# Swapping side chains on a helical minibinder for a Porphyromonas DUF721 protein

The starting design is a 67-residue minibinder whose two helices lie against a mostly helical face of a DUF721 domain-containing protein from Porphyromonas.

Target sequence: MKRRYTSDKIDKVLQDATEEVSLLSAVKRYSDVYEAWLLSPLSQGLTESVEISFEGDDTILIICKSSVVWHRLNLSKESLRELFDETMREHGIKKIELKRV

Starting binder: EEKKIAKKIKKIQEKTAKKIFGIVMKKMKKMGKLPKAQIKKEKKKLEKEAEKEVKKSVKKIKKLLEQ

Computed backbone of the complex, before any changes:
Amino acid sequence: MKRRYTSDKIDKVLQDATEEVSLLSAVKRYSDVYEAWLLSPLSQGLTESVEISFEGDDTILIICKSSVVWHRLNLSKESLRELFDETMREHGIKKIELKRV
Amino acid sequence: EEKKIAKKIKKIQEKTAKKIFGIVMKKMKKMGKLPKAQIKKEKKKLEKEAEKEVKKSVKKIKKLLEQ
Repeated sequence: MKRRYTSDKIDKVLQDATEEVSLLSAVKRYSDVYEAWLLSPLSQGLTESVEISFEGDDTILIICKSSVVWHRLNLSKESLRELFDETMREHGIKKIELKRV
Repeated sequence: EEKKIAKKIKKIQEKTAKKIFGIVMKKMKKMGKLPKAQIKKEKKKLEKEAEKEVKKSVKKIKKLLEQ
């Protein structure tokens, strides 16, 4: 019976493909955010001192390797928000968090 | 049974995620050293490489479901 194979197995294949699409969406989100950071004036001289990561589905996590970098970027929070504004809207990102190691 | 296939699919997905994470971390390091004009090219290579790995994963999962 042809339809036995189609109905249940097709749904499972679509579910699995949806998870793989989510993984590609995560890569796209990651690469877009990192590109925006690298192209900005704020990243000048900080490439080795800052790591860009994510917390959950809606937060860009900026990990600062020193307190000096953390304070510098914390004073520039509005510039960070402007820098990531388009990318955040595109990917449903709502927050930027600054963390120290 | 169905639980056994689901476990195998999950293992394939975990392996794929690990490979993609490795690709992402490697490319981020490279992108941080590139001139501005080349960052976009490297970003596209990252995305293509990730897509290639996902396609391999989907093929493996499809074969499991056809058993």

The binder's first helix lays I20, V24, M28 and M31 along target L23, V27, Y30, Y34 and L38. Its second runs from target L39 to Y5, with binder K43 and E47 forming salt bridges along the way. All structures and effects here come from computation, not experiment.

Each variant is built on the current lead, initially the starting design. Swaps always name binder residues.

## A17S + L46H

Binder A17 grazes target L23, and L46 rests on target V27. If these swaps are made, binding is likely to be poorer. No reliable pose emerges; polar side chains may be unwelcome beside these hydrocarbon neighbours.

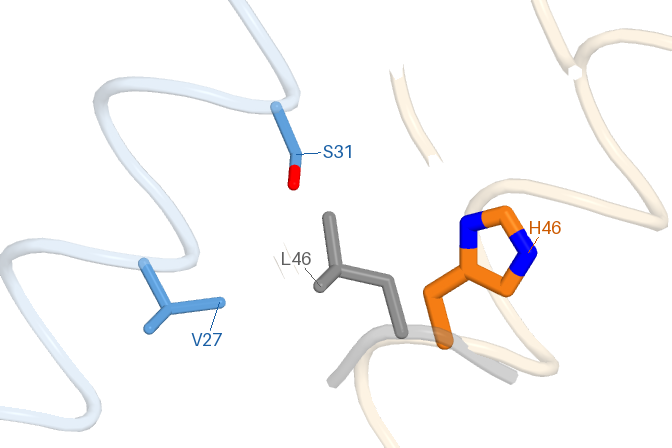
L46H near target V27 and S31, with the old side chain gray, the new one orange and target residues blue. Only one of the repeated predictions is pictured each time, with dashes for its possible hydrogen bonds; the text goes by what most predictions agree on, which may be fewer bonds.

## A17G + K43M + L65M

Besides A17, this changes K43, which forms salt bridges with target D32 and E35, and L65, which touches target V13. The variant is predicted to perform far worse than the lead. Its placement is uncertain, but glycine may loosen the helix, and methionine cannot form salt bridges.

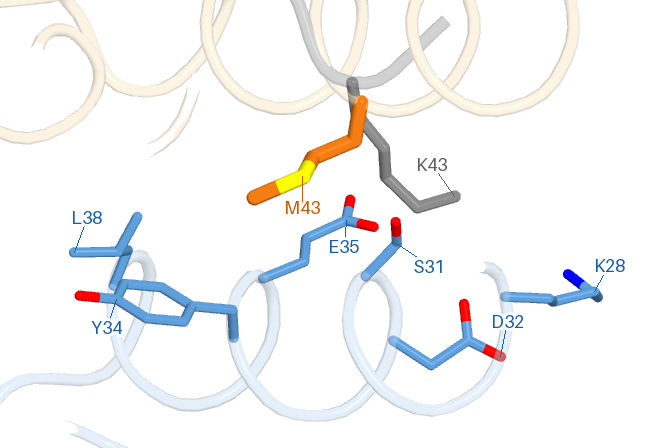
K43M with target K28, S31, D32, Y34, E35 and L38.

## E2K + Q13R + L65Q

E2 has no steady partner, Q13 hydrogen-bonds to target E19, and L65 touches target V13. Carrying these swaps, the binder is expected to bind like the lead. R13 lies against target E19 and pairs with E20, while K2 and Q65 hold nothing. Gain and loss may cancel, or both may be small.

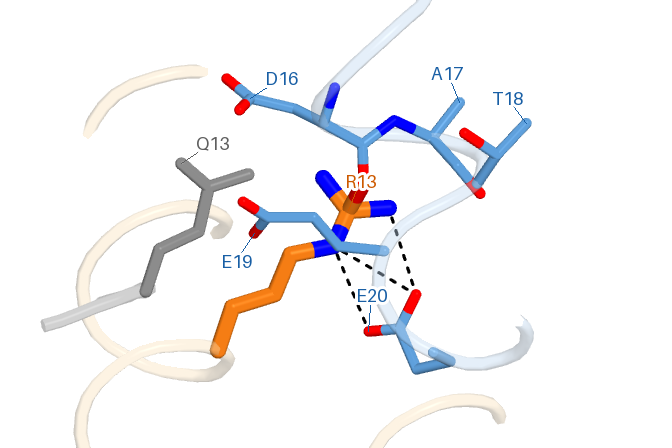
Q13R beside target D16 through E20.

## V24I + K43R + E66K

V24 sits on target V27 and Y30, K43 pairs with target D32 and E35, and E66 touches target Y5. With these swaps, binding is likely to be much poorer. There is no trustworthy pose to explain why, though arginine preserves the charge at 43.

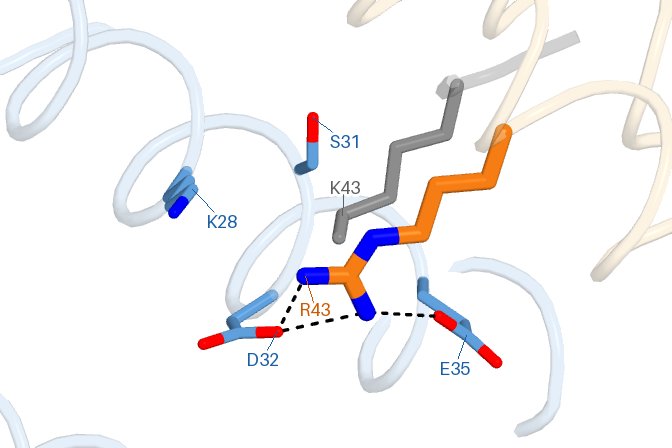
K43R with target K28, S31, D32 and E35.

## K43Y + E47Q

K43 pairs with the target's acids, while E47 forms a salt bridge with target K28 and a hydrogen bond to S31. In the prediction, this variant falls far below the lead. The model cannot place it reliably, perhaps because neither new residue can keep those charge pairs.

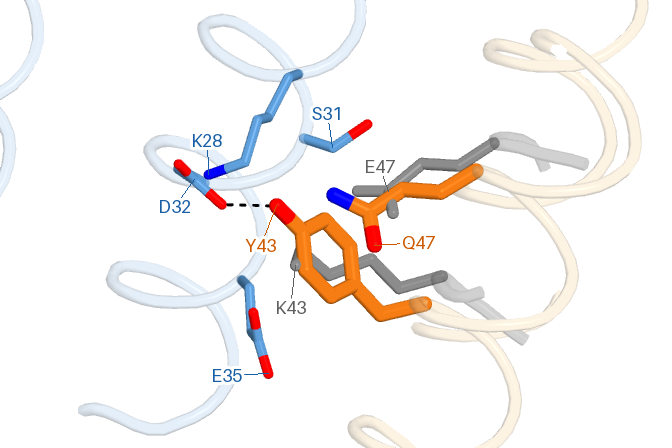
K43Y and E47Q facing target K28, S31, D32 and E35.

## V24I + E47D + A50G

V24 and A50 both touch target V27, and E47 reaches target K28. Carrying these swaps, the binder is predicted to bind worse, with no dependable pose. Aspartate's shorter reach and glycine's flexibility are both plausible costs.

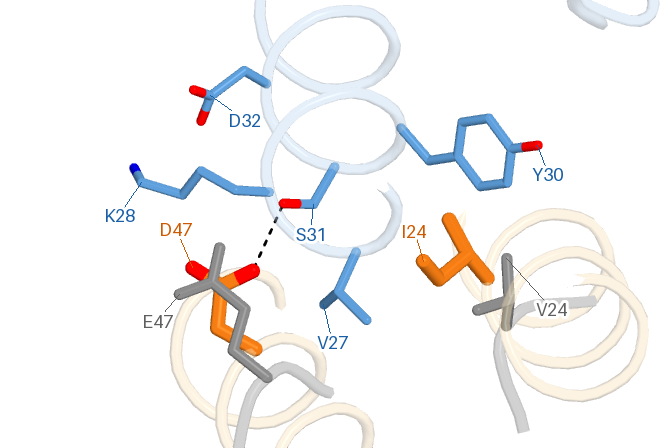
E47D and V24I around target V27, K28, Y30, S31 and D32.

## K36L + L46M

K36 leans on target L39, and L46 on target V27. If both are replaced, binding is likely to be poorer. The pose is unresolved, leaving it unclear why two hydrophobic replacements fare badly beside hydrophobic partners.

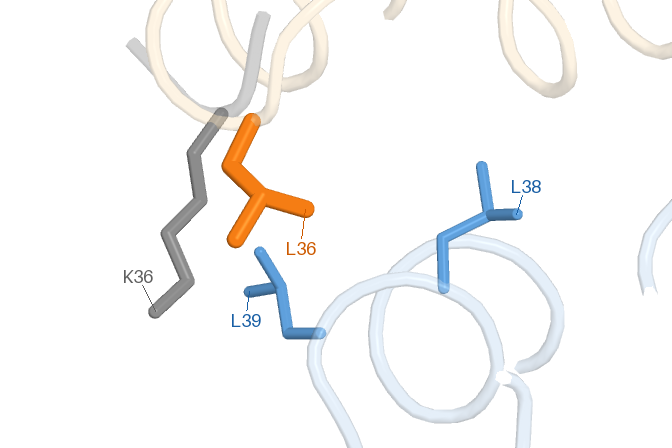
K36L next to target L38 and L39.

## L46Q + A50Y + E51S

L46 and A50 share target V27, while E51 lies on target L24. This variant is computed to perform far worse than the lead and has no convincing pose. Tyrosine may crowd alanine's small space, although the other swaps could matter as much.

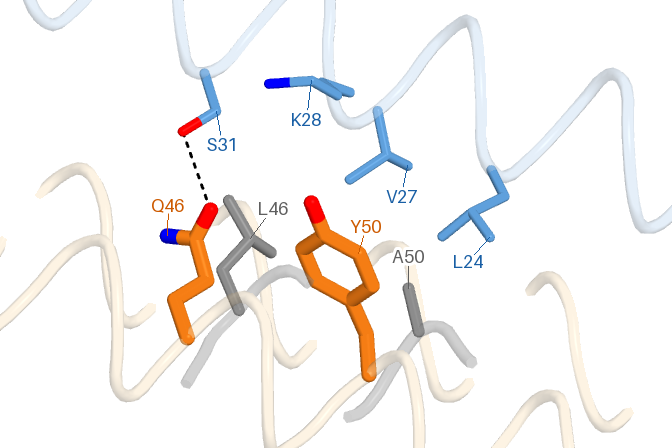
A50Y and L46Q near target L24, V27, K28 and S31.

## I39R + L46A

I39 meets target L38, and L46 meets target V27. Carrying this pair, the binder is expected to bind far worse. Again the placement is uncertain; adding charge at one greasy contact and shrinking another could both hurt.

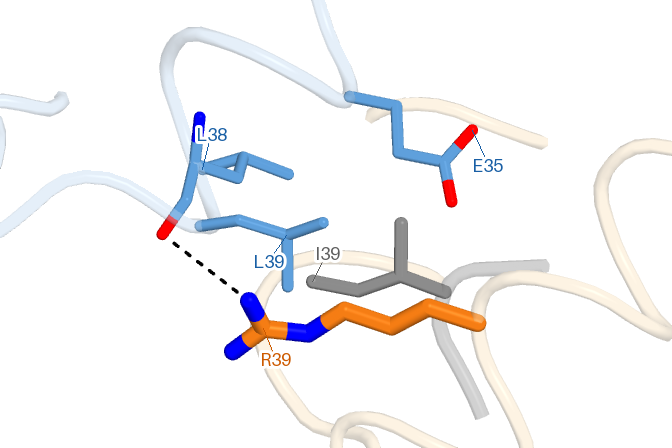
I39R with target E35, L38 and L39.

## Q13R + A17R + M25P

Q13 hydrogen-bonds to target E19, A17 only brushes target L23, and M25 has no lasting contact. If these swaps are made, binding is likely to be far better, and this variant becomes the current lead.

R13 pairs with target E20, lies along E19 and hydrogen-bonds to the backbone of D16. R17 rests on target L23, and P25 on target Y30. The unchanged binder F21 now engages target L23, A26 and V27. In exchange, binder V24 leaves target V27, binder M31 leaves target Y34, and binder M28 loses a backbone hydrogen bond with Y34.

Proline often bends a helix, so it may help seat the phenyl ring on this hydrophobic patch. Q13R appeared earlier without a net gain, but no single swap can be credited.

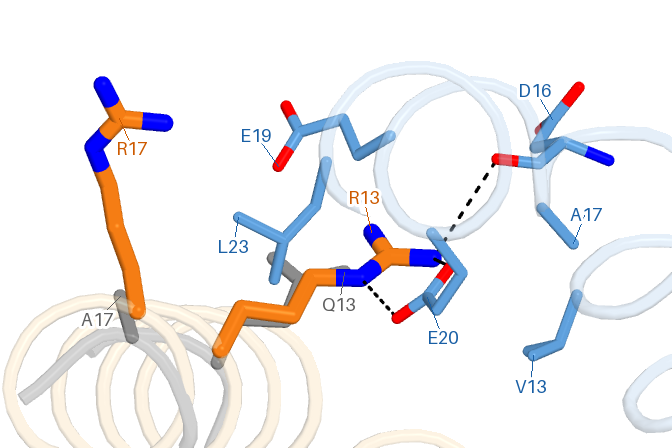
Q13R and A17R with target V13, D16, A17, E19, E20 and L23.

## E2K + I5L

In this lead, E2 forms a salt bridge with target K9, and I5 has no steady partner. The variant is predicted to perform on par with the lead, which stays. Neither new residue holds the target, suggesting that this salt bridge contributes little.

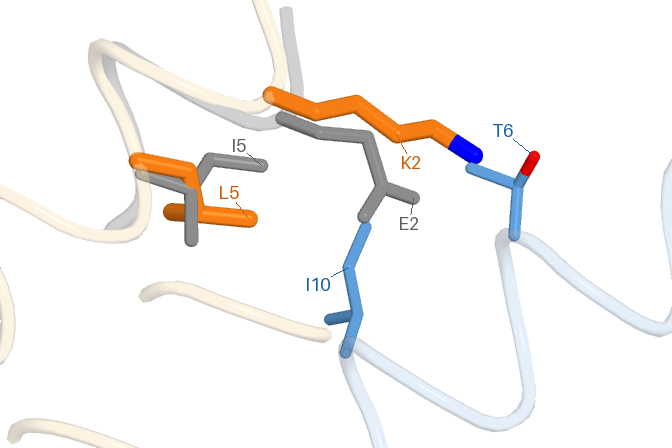
E2K and I5L near target T6 and I10, with the old binder overlaid on the new pose.

## M28L + K43L + L65R

M28 touches target Y30, S31 and Y34, K43 pairs with target D32 and E35, and L65 covers target I10 and V13. Carrying these swaps, the binder is modelled to bind far worse.

L28 loses target S31, L43 keeps only a contact with target E35, and binder R17 leaves target L23. R65 gains a salt bridge with target D16, apparently too little to compensate. Leucine may fit poorly at 28, and at 43 it offers the neighbouring acid no polar partner.

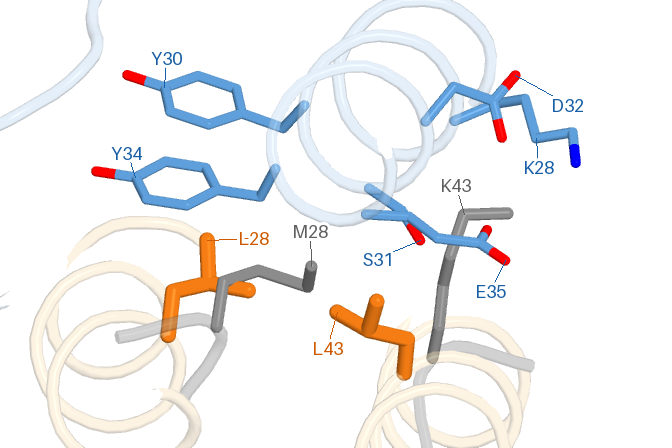
K43L and M28L with target K28, Y30, S31, D32, Y34 and E35.

## K43T + L65E

K43 pairs with target D32 and E35 but also sits near the like-charged target K28. L65 touches target I10 and V13. If these swaps are made, binding is likely to be better, so this becomes the current lead.

T43 hydrogen-bonds to target E35, while E65 has no steady contact. Binder F21, M28 and I39 gain target Y30, E35 and L39, respectively, though binder I20 leaves target L23. Threonine may satisfy the acid without repelling target K28, but its effect cannot be separated from that of L65E.

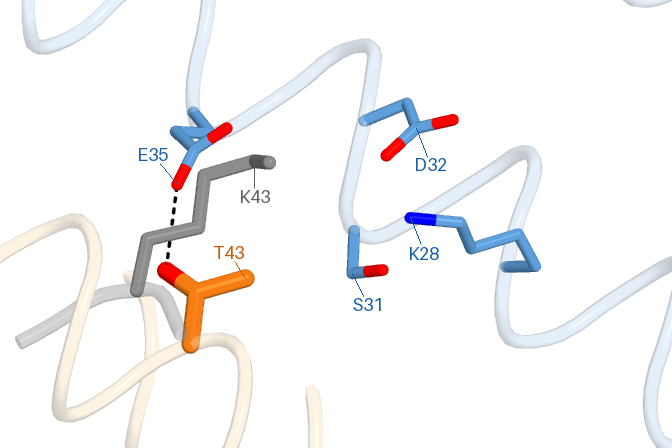
K43T with target K28, S31, D32 and E35.

## E2K + E65I

Neither E2 nor E65 holds the target steadily in the current lead. This variant is expected to perform about as well, and the lead stays. The replacements find no partners either, and contacts shift elsewhere, including loss of binder T43's hydrogen bond. Both positions seem peripheral.

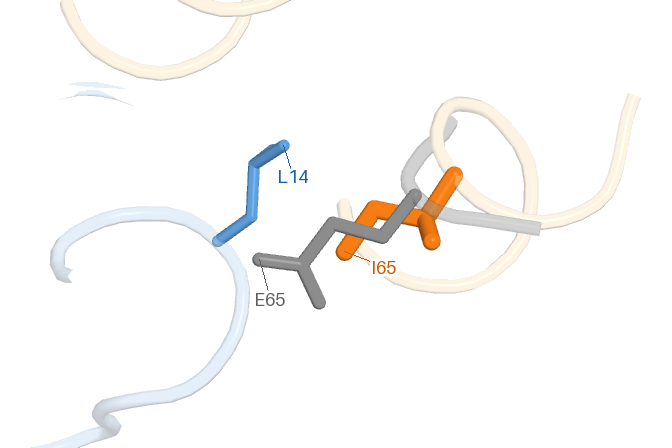
E65I near target L14, with the old binder overlaid on the new pose.

## V24T + M28F

V24 rests on target Y30, and M28 on target S31, Y34 and E35. Carrying these swaps, the binder is predicted to bind far worse. T24 keeps target Y30. F28 touches target Y30, S31, Y34 and L38 but loses E35, and binder P25 comes off target Y30. The rigid ring may disrupt the fit, or threonine's hydroxyl may suit the aromatic patch poorly.

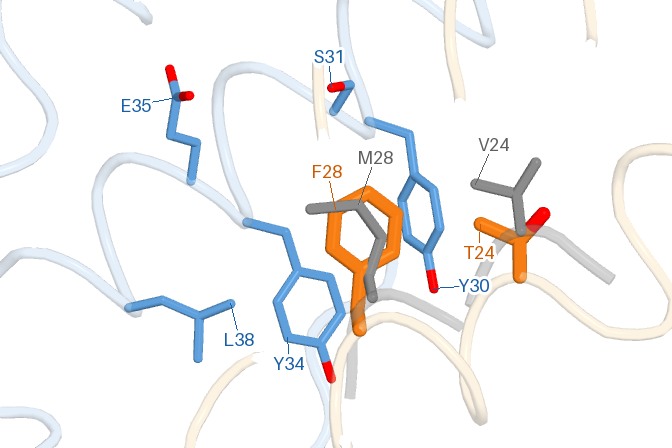
M28F and V24T against target Y30, S31, Y34, E35 and L38.

## T43K + A50V + E51I

T43 hydrogen-bonds to target E35, A50 skims target L24 and V27, and E51 lies on target L24. With these swaps, binding is likely to be comparable, so the lead is kept.

K43 regains its salt bridges and its proximity to target K28. V50 sits on target V27 and I51 on target L24, while binder F21 loses target Y30. Lysine thus seems workable at 43, at least alongside these hydrophobic swaps.

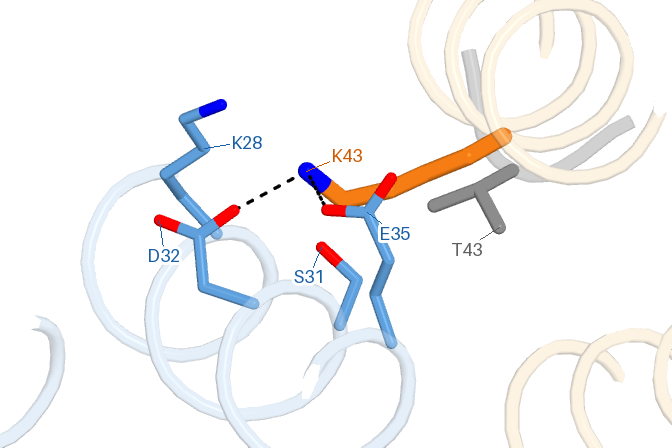
T43K with target K28, S31, D32 and E35.

## F21Q + M28F + I61Q

F21 spans target L23, A26, V27 and Y30, M28 touches target S31, Y34 and E35, and I61 grazes target E20. This variant is computed to perform far worse than the lead.

The pose shifts. Q21 keeps only target Y30, F28 meets target Y34 and L38, and Q61 holds nothing. Binder R13 loses its salt bridge, and P25 its contact. Stripping the ring from the hydrophobic patch is a likely cost, though M28F also featured in an earlier steep drop.

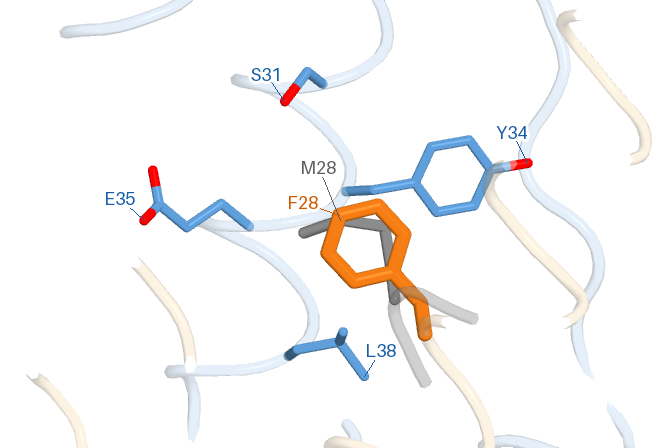
M28F near target S31, Y34, E35 and L38, with the old binder overlaid on the new pose.

## What this target wants

The best design carries Q13R + A17R + M25P + K43T + L65E. It has a confidently modelled interface and is predicted to bind far better than the start.

Final binder: EEKKIAKKIKKIREKTRKKIFGIVPKKMKKMGKLPKAQIKKETKKLEKEAEKEVKKSVKKIKKLEEQ

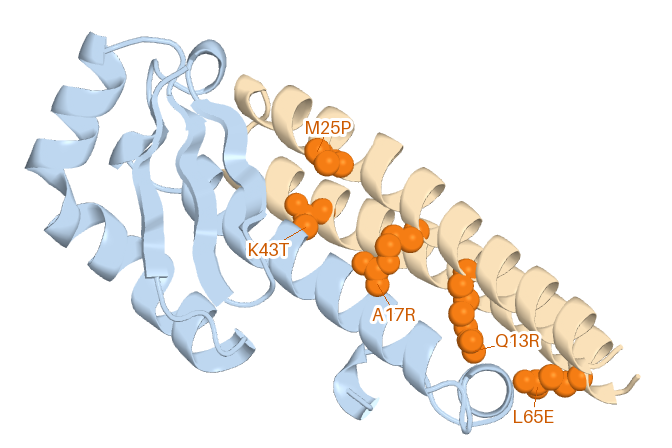
The whole final complex, with the target pale blue, the binder pale orange and the changed side chains as orange spheres.

The predictions favor hydrophobic cover for target L23, A26, V27 and Y30, supplied by the binder's aromatic F21 together with R17, V24 and P25. They also favor flexible M28 against target Y34, and nonpolar I39 and V54 on the target's leucines.

Among polar contacts, they favor binder R13 for target E20, E47 for target K28, and threonine or lysine at 43 for target E35. Binder positions 2, 5 and 65 appear tolerant.

The predictions argue against phenylalanine or leucine at 28, glutamine at 21, larger hydrophobic residues or arginine at 43, and glycine at 17 or 50. Every variant replacing binder V24, L46 or E47 also fared worse. Since all swaps were tested in combination, these cautions apply most firmly to the combinations tried.